Designing an antibody against protein preY

How does an antibody grip a surface where leucines and prolines lie beside lysines and a glutamate? Burying hydrocarbon is favorable, but a charge or backbone group stripped of water needs a new partner. That is the problem posed by this site on mitochondrial protein preY from Archelosauria.

The target sequence, possibly one domain of the protein: RRASGGQKGREQQQLFDSALLQFLVCPLSKKPLRYEESTNELINQELGIAYPITDGIPNMIPQAARMIDRKIQDEESKKT

The starting antibody Fv: VH: QVQLVESGGGLVQPGGSLRLSCAASGFTSDFTTISWVRQAPGKGLEWVSAILLLNGRTYYADSVKGRFTISRDNSKNTLYLQMNSLRAEDTAVYYCARKNYETPSSDGFDVWGQGTLVTVSS VL: QSALTQPASVSGSPGQSITISCTGTSSDVGNLNYVSWYQQHPGKAPKLMIYGVSNRPSGVSNRFSGSKSGNTASLTISGLQAGDEADYYCSSDGDSPLGDVFGTGTKVEIK

Modelled complex:
Amino acid sequence: RRASGGQKGREQQQLFDSALLQFLVCPLSKKPLRYEESTNELINQELGIAYPITDGIPNMIPQAARMIDRKIQDEESKKT
Amino acid sequence: QVQLVESGGGLVQPGGSLRLSCAASGFTSDFTTISWVRQAPGKGLEWVSAILLLNGRTYYADSVKGRFTISRDNSKNTLYLQMNSLRAEDTAVYYCARKNYETPSSDGFDVWGQGTLVTVSS
Amino acid sequence: QSALTQPASVSGSPGQSITISCTGTSSDVGNLNYVSWYQQHPGKAPKLMIYGVSNRPSGVSNRFSGSKSGNTASLTISGLQAGDEADYYCSSDGDSPLGDVFGTGTKVEIK
Repeated sequence: RRASGGQKGREQQQLFDSALLQFLVCPLSKKPLRYEESTNELINQELGIAYPITDGIPNMIPQAARMIDRKIQDEESKKT
Repeated sequence: QVQLVESGGGLVQPGGSLRLSCAASGFTSDFTTISWVRQAPGKGLEWVSAILLLNGRTYYADSVKGRFTISRDNSKNTLYLQMNSLRAEDTAVYYCARKNYETPSSDGFDVWGQGTLVTVSS
Repeated sequence: QSALTQPASVSGSPGQSITISCTGTSSDVGNLNYVSWYQQHPGKAPKLMIYGVSNRPSGVSNRFSGSKSGNTASLTISGLQAGDEADYYCSSDGDSPLGDVFGTGTKVEIK
């Protein structure tokens, strides 16, 4: 299911199982998270924060959160 | 050690405006939300608005969207609630309250101010 | 978003135990969401008594305990004392990001 035909002979150590998303919530908002494959993070778009994943295991403590680019966040507020 | 103190309440006519202040003292982490929670006389608690200190994003209850704006001053010690187009149903004691996401109690408001009364009456 | 349902009042005698219910839906109390409880004396700000359904903040008596089953959370106060006479509110996460929904409130009376 991965689109990574250019990396034969090397597999990612442990991939996050996206089926787990249904059991995970953001520790700040308690709302569902989105998996972002390109950065290997769990995203809370409404709060503008991301949680890292290491070896398929999300780090969901608040101190691990990073800010997402504010320009992307502002697109919703500009539309209407 | 952490204290929140509200001010700016008073009497205002329907359609009027009022700005509340929430002064914070003591240590406050960026992994903190500050909310405004109100309580109409003789009634229960109602969440109104919040700001996430990490990135300054703001959130509002549907009942106040478009009329109320939460903001933070440049010193980052004081938060404001700008209330416009006030209605009789906005009459309440307004509290500011904090959640600290660096502690296990992060789902609860562990620090509250003593509140400031807003009365919207003709 | 409707308030969580609590009984209007609960009464007990000194030394007894009482339980306050807080009923919501599968999307708030019944979900994976945590529940918190607040005590409020007349004219005072609320005080956090329980977080995470069943945990006590430092300085809160072990006479206060919380639990949840299905869509109903419960606060139990054992060894009732005069100082427990207050209004009690439950809270769970609401529909808005970082927003809470509160219960309707329960007055605890000591008889």

All structures and binding outcomes here come from computation, and none has been measured. Antibody residues carry H: for the heavy chain or L: for the light, while target residues have no prefix. Numbering runs sequentially along each chain. Each variant is compared with the parent sequence, the best design so far.

1. What happens with H:F31I/H:L52M/H:D107S, one mutation in each heavy-chain CDR loop? Predicted affinity is lower, and the parent sequence stays. H:F31 rests against P62 and Q63, while H:L52 grazes L28 and L47 and H:D107 grazes K30. Losing the aromatic ring may cost packing, but the variant cannot be placed reliably, and no mutation can be singled out.

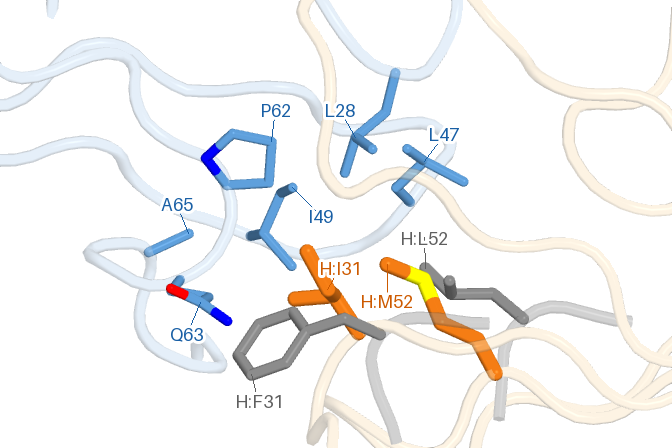
H:F31I/H:L52M near L28, L47, P62 and Q63, with old side chains gray, new ones orange and target residues blue. These views use one predicted model apiece and draw its polar contacts as dashes; the text goes by what most predictions agree on, which may be fewer bonds.

2. Does exchanging nonpolar side chains in CDR-L3, with L:P97L/L:L98V, matter? The prediction is about level, so neither is kept. L:L97 adds K31 to the proline's contact with E46, but the shorter L:V98 only brushes L47, where leucine lay against both S29 and L47. The antibody shifts, bringing H:Y101 against S29 and L:D93 into a salt bridge with K31. These changes plausibly cancel.

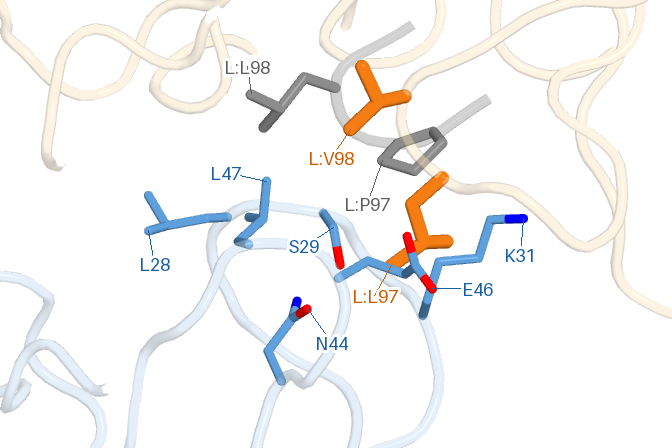
L:P97L/L:L98V beside S29, K31, E46 and L47.

3. How does the conservative pair H:R57K/H:Y101F fare? It comes out behind in the prediction and is dropped. In CDR-H2, H:R57 hydrogen-bonds to Q73 and the backbone of Q45 and E46; in CDR-H3, H:Y101 bonds to the backbone of L28. Lysine has fewer donors and phenylalanine lacks the hydroxyl, but without a trustworthy structure we cannot say that either difference is responsible.

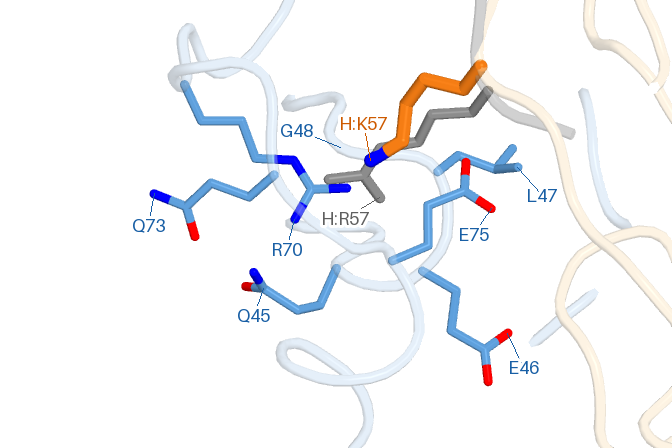
H:R57K with Q45, E46, L47 and Q73.

4. What if two acids are replaced, as in H:D107K/L:D95N? The result is a predicted loss, and both aspartates stay. H:D107 and L:D95 sit at the fringes of K30 and K31, respectively. The new arrangement is uncertain, though making the antibody more positive beside two lysines could be unfavorable.

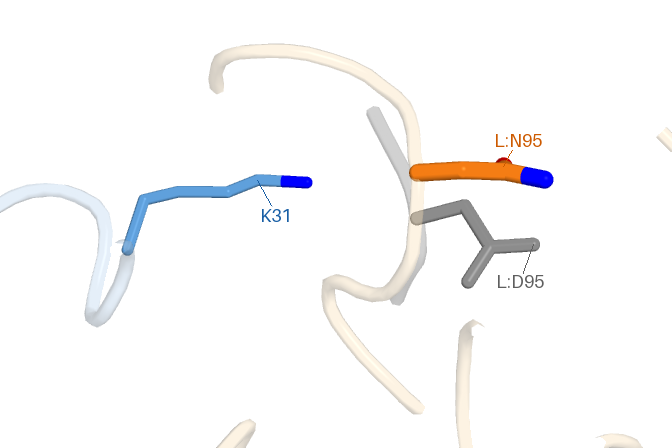
L:D95N next to K31.

5. Where does H:R57H/L:G94E leave us? The pair is predicted to weaken binding and is set aside. Histidine lacks the reach of arginine, and the backbone of L:G94 hydrogen-bonds to K31. Glutamate might attract that lysine, yet it could also distort a loop shaped by glycine. No dependable model of the complex settles the matter.

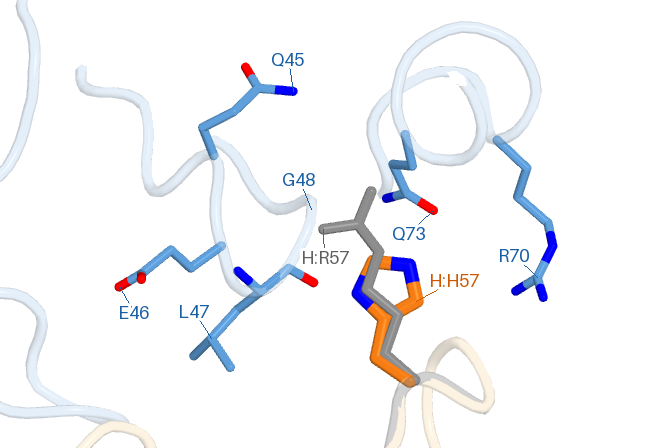
H:R57H laid onto the parent's pose, near Q45, E46 and Q73.

6. And H:N55Q/H:R57D, both in CDR-H2? Predicted affinity falls, leaving the parent sequence in place. H:N55 bonds to the backbone of L47 and leans on M67, a fit that an extra methylene may spoil. Aspartate at H:57 would also bring negative charge toward E46 and nearby carbonyls. Both ideas are inferences, since the variant's placement is unresolved.

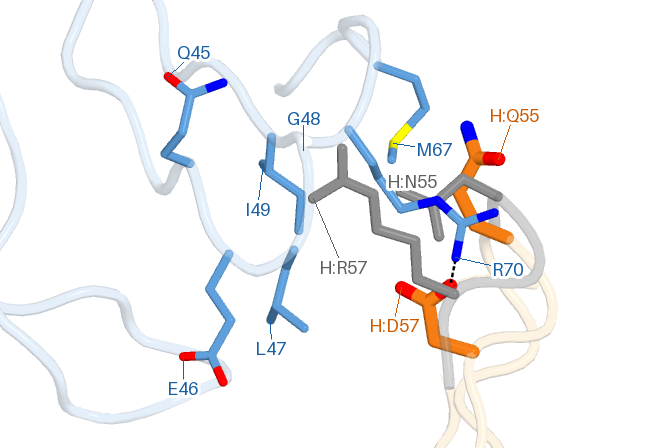
H:N55Q/H:R57D among E46, L47, M67 and R70.

7. What do two tyrosines and an alanine do in H:R57Y/H:T58A/L:D93Y? They bring a predicted gain, and all three enter the parent sequence. The antibody shifts, and H:Y57 lies against R70, giving up the arginine's hydrogen bonds. The backbone of H:A58 bonds to R70, where threonine had no lasting contact. L:Y93 covers S29 as well as the K30 that aspartate touched. Aromatic faces suit the long side chains of arginine and lysine, which may explain the gain, but credit belongs to the group.

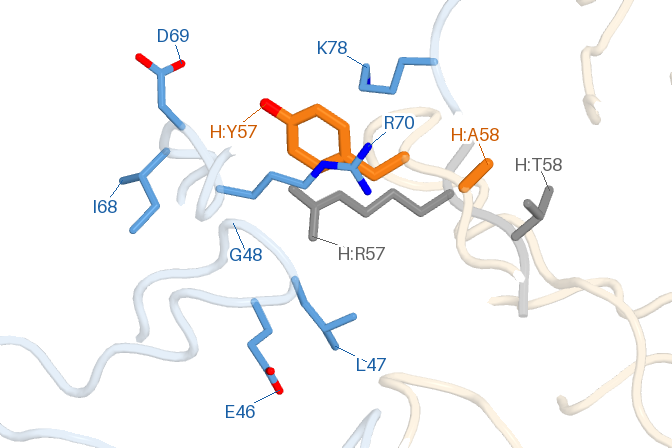
H:R57Y/H:T58A with E46, L47, G48 and R70.

8. What follows when two leucines change, in H:L52M/L:L98D? A large predicted loss follows, and the variant is discarded. In the parent, H:L52 meets L28 and L:L98 meets L47, hydrocarbon against hydrocarbon. Burying a carboxylate against L47 would be costly, although no reliable structure emerges and the methionine may contribute too.

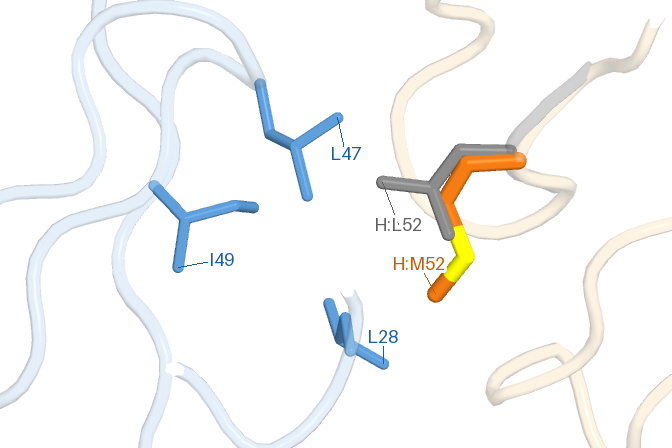
H:L52M overlaid on the parent's pose, with L28, L47 and I49.

9. How about H:Y57W/H:Y59N/H:D107Q? This variant comes out far behind in the prediction and goes no further. H:Y59 lies against E46, L47 and R70, hydrogen-bonding to R70 and the E46 backbone, and asparagine is probably too short to do all that. Tryptophan also adds bulk by R70, and glutamine removes a charge near K30. With the new geometry unknown, these costs cannot be separated.

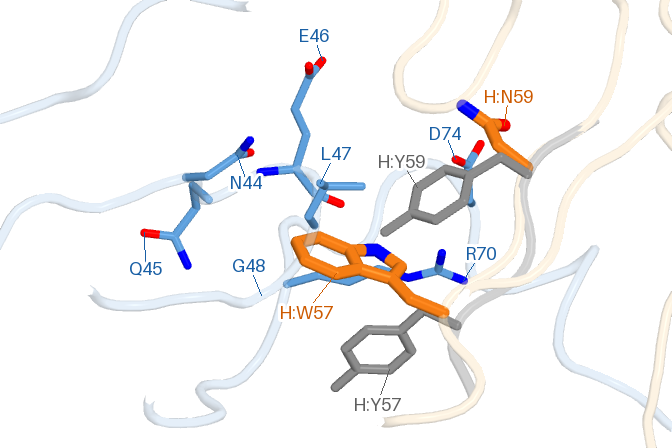
H:Y57W/H:Y59N set on the parent's pose, near E46, L47 and R70.

10. What comes of altering CDR-H3 and CDR-L3 together, with H:Y101V/L:Y93D/L:P97W? Predicted affinity is much lower, so nothing is kept. The mutations remove one ring from P27 and L28 and another from S29 and K30, while putting a bulky indole where proline meets E46. Lost packing or crowding could be responsible; the modelled complex is too uncertain to tell.

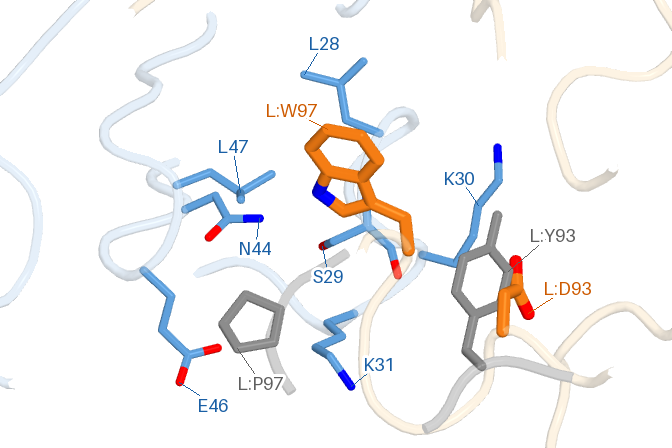
L:Y93D/L:P97W superimposed on the parent's pose, beside S29, K30 and E46.

11. Does H:L54M/H:T103N change the picture? It is predicted to strengthen binding and becomes the parent sequence. In CDR-H2, H:M54 keeps the leucine's contacts with I49 and M67 and also reaches A65, perhaps because a flexible, unbranched chain follows this nonpolar patch more closely. Neither residue at H:103 holds a steady contact. Elsewhere, H:D107 forms a salt bridge with K30 and L:P97 meets L47, so some of the benefit may be indirect.

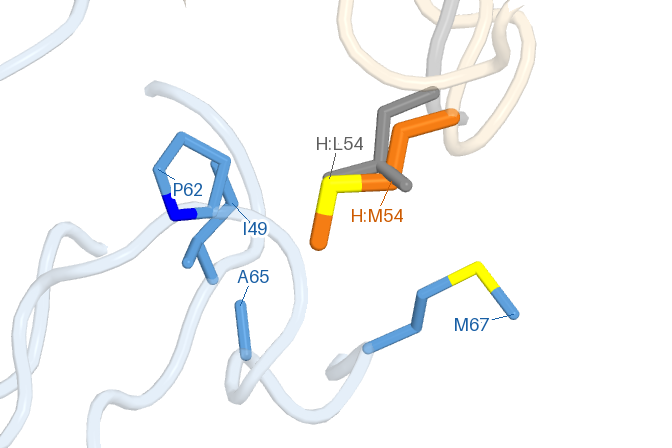
H:L54M with I49, P62, A65 and M67.

12. What about H:T32Y/L:S96N, at two positions that scarcely engage the target? The pair comes out ahead in the prediction and is carried forward. In CDR-H1, H:Y32 spans L28, P62 and Q63, where threonine made no stable contact; L:N96 only skims K31, as serine did. H:M54 trades A65 for P62, H:L52 loses a contact with I49, and the H:D107 salt bridge disappears. The new aromatic packing plausibly outweighs these losses, though it is not tested alone.

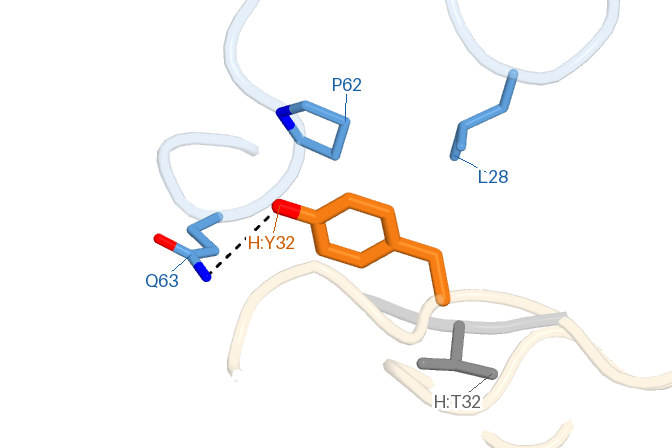
H:T32Y beside L28, P62 and Q63.

13. How does the interface respond to H:L52Y/H:Y57P/L:D95R? The predicted loss is large, and the parent sequence stands. Tyrosine may crowd the spot where H:L52 meets L47. Proline removes the ring lying on G48 and R70 and constrains the backbone, while arginine puts positive charge near K31. Any of these could hurt, and there is no credible bound structure to decide among them.

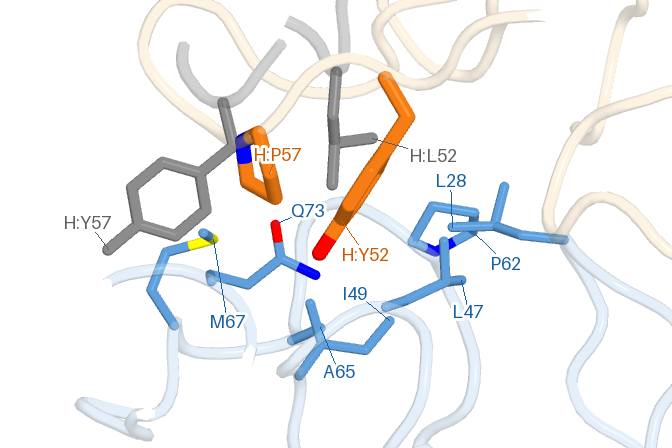
H:L52Y/H:Y57P near L28, L47, I49 and M67.

14. What does H:Y101V do in different company, as H:Y101V/L:N96H? Predicted affinity is essentially unchanged, and the variant is not adopted. H:V101 keeps contact with L28 but loses P27 and the hydrogen bond to the L28 backbone. L:H96 stays at the edge of K31, and H:Y59 regains contact with R70. The tyrosine thus appears replaceable here, which casts suspicion on the light-chain mutations of variant 10, although the parent has changed since then.

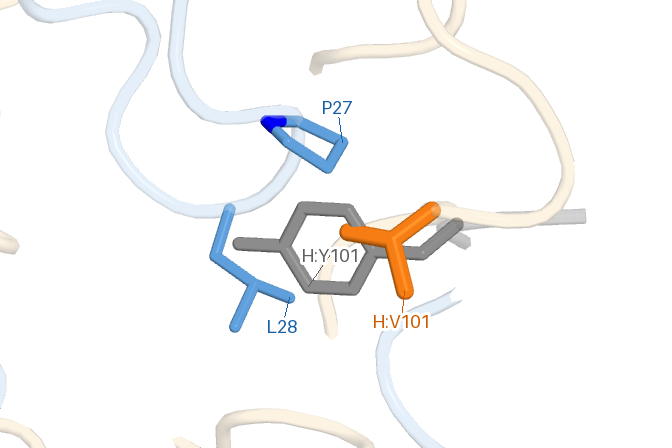
H:Y101V with P27 and L28.

15. What is the effect of H:S29G/H:Y57T/L:L32I? It is predicted to weaken binding greatly and is rejected. None of the new residues holds a steady contact: the backbone bond from H:S29 to Q63 goes, as do the packing of H:Y57 against G48 and R70 and the light touch of L:L32 on K30. H:A58 also loses its bond to R70, and H:Y59 its packing with E46, suggesting that this stretch of CDR-H2 loosens as a unit.

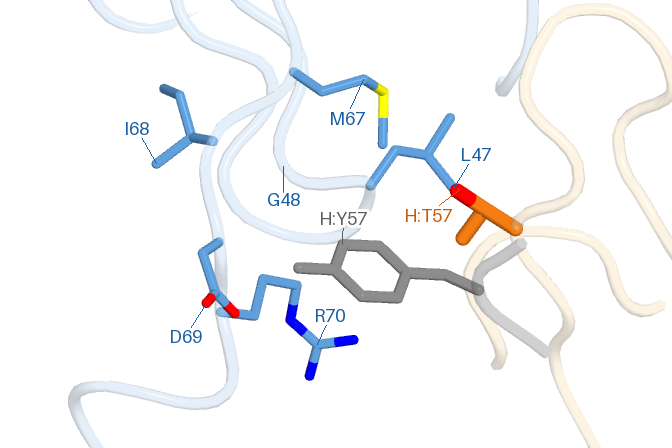
H:Y57T near L47, G48 and R70.

The best design overall is variant 12, which carries H:T32Y/H:L54M/H:R57Y/H:T58A/H:T103N/L:D93Y/L:S96N. It comes out far ahead of the start in the prediction, with moderate confidence in the modelled interface.

Its sequence: VH: QVQLVESGGGLVQPGGSLRLSCAASGFTSDFYTISWVRQAPGKGLEWVSAILLMNGYAYYADSVKGRFTISRDNSKNTLYLQMNSLRAEDTAVYYCARKNYENPSSDGFDVWGQGTLVTVSS VL: QSALTQPASVSGSPGQSITISCTGTSSDVGNLNYVSWYQQHPGKAPKLMIYGVSNRPSGVSNRFSGSKSGNTASLTISGLQAGDEADYYCSSYGDNPLGDVFGTGTKVEIK

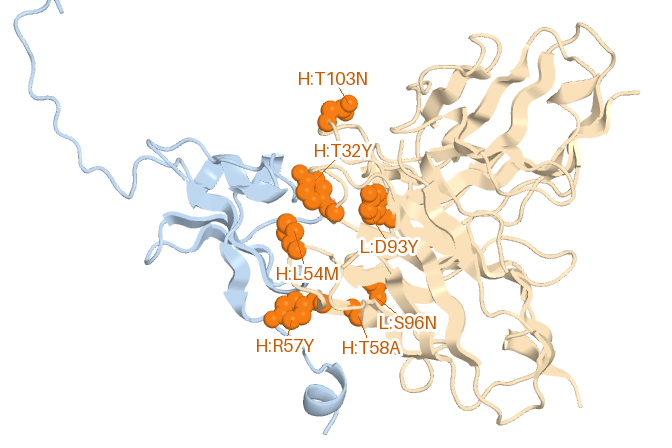
The whole final complex, with the target pale blue, the antibody pale orange and side chains that differ from the start as orange spheres.

So what does this target want from a binder? The predictions favor tyrosines at H:32 against L28, P62 and Q63, at H:57 against G48 and R70, at H:59 against E46 and L47, and at L:93 against S29 and K30. They favor flexible methionine at H:54 by I49 and P62, and modestly sized nonpolar residues around L47, namely H:L52, L:P97 and L:L98.

Hydrogen bonds supplement this packing. H:N55 and H:Y59 reach the target's backbone, while the antibody's own backbone meets Q63 at H:S29, R70 at H:A58, K30 at H:P104 and H:S106, and K31 at L:G94. H:101 seems to tolerate a smaller nonpolar side chain against L28.

The predictions argue against an acid facing L47, added positive charge near K30 and K31, a large ring at H:52 or L:97, and small replacements for the tyrosines at H:57 and H:59. Because every variant combines mutations, each of these preferences is an inference.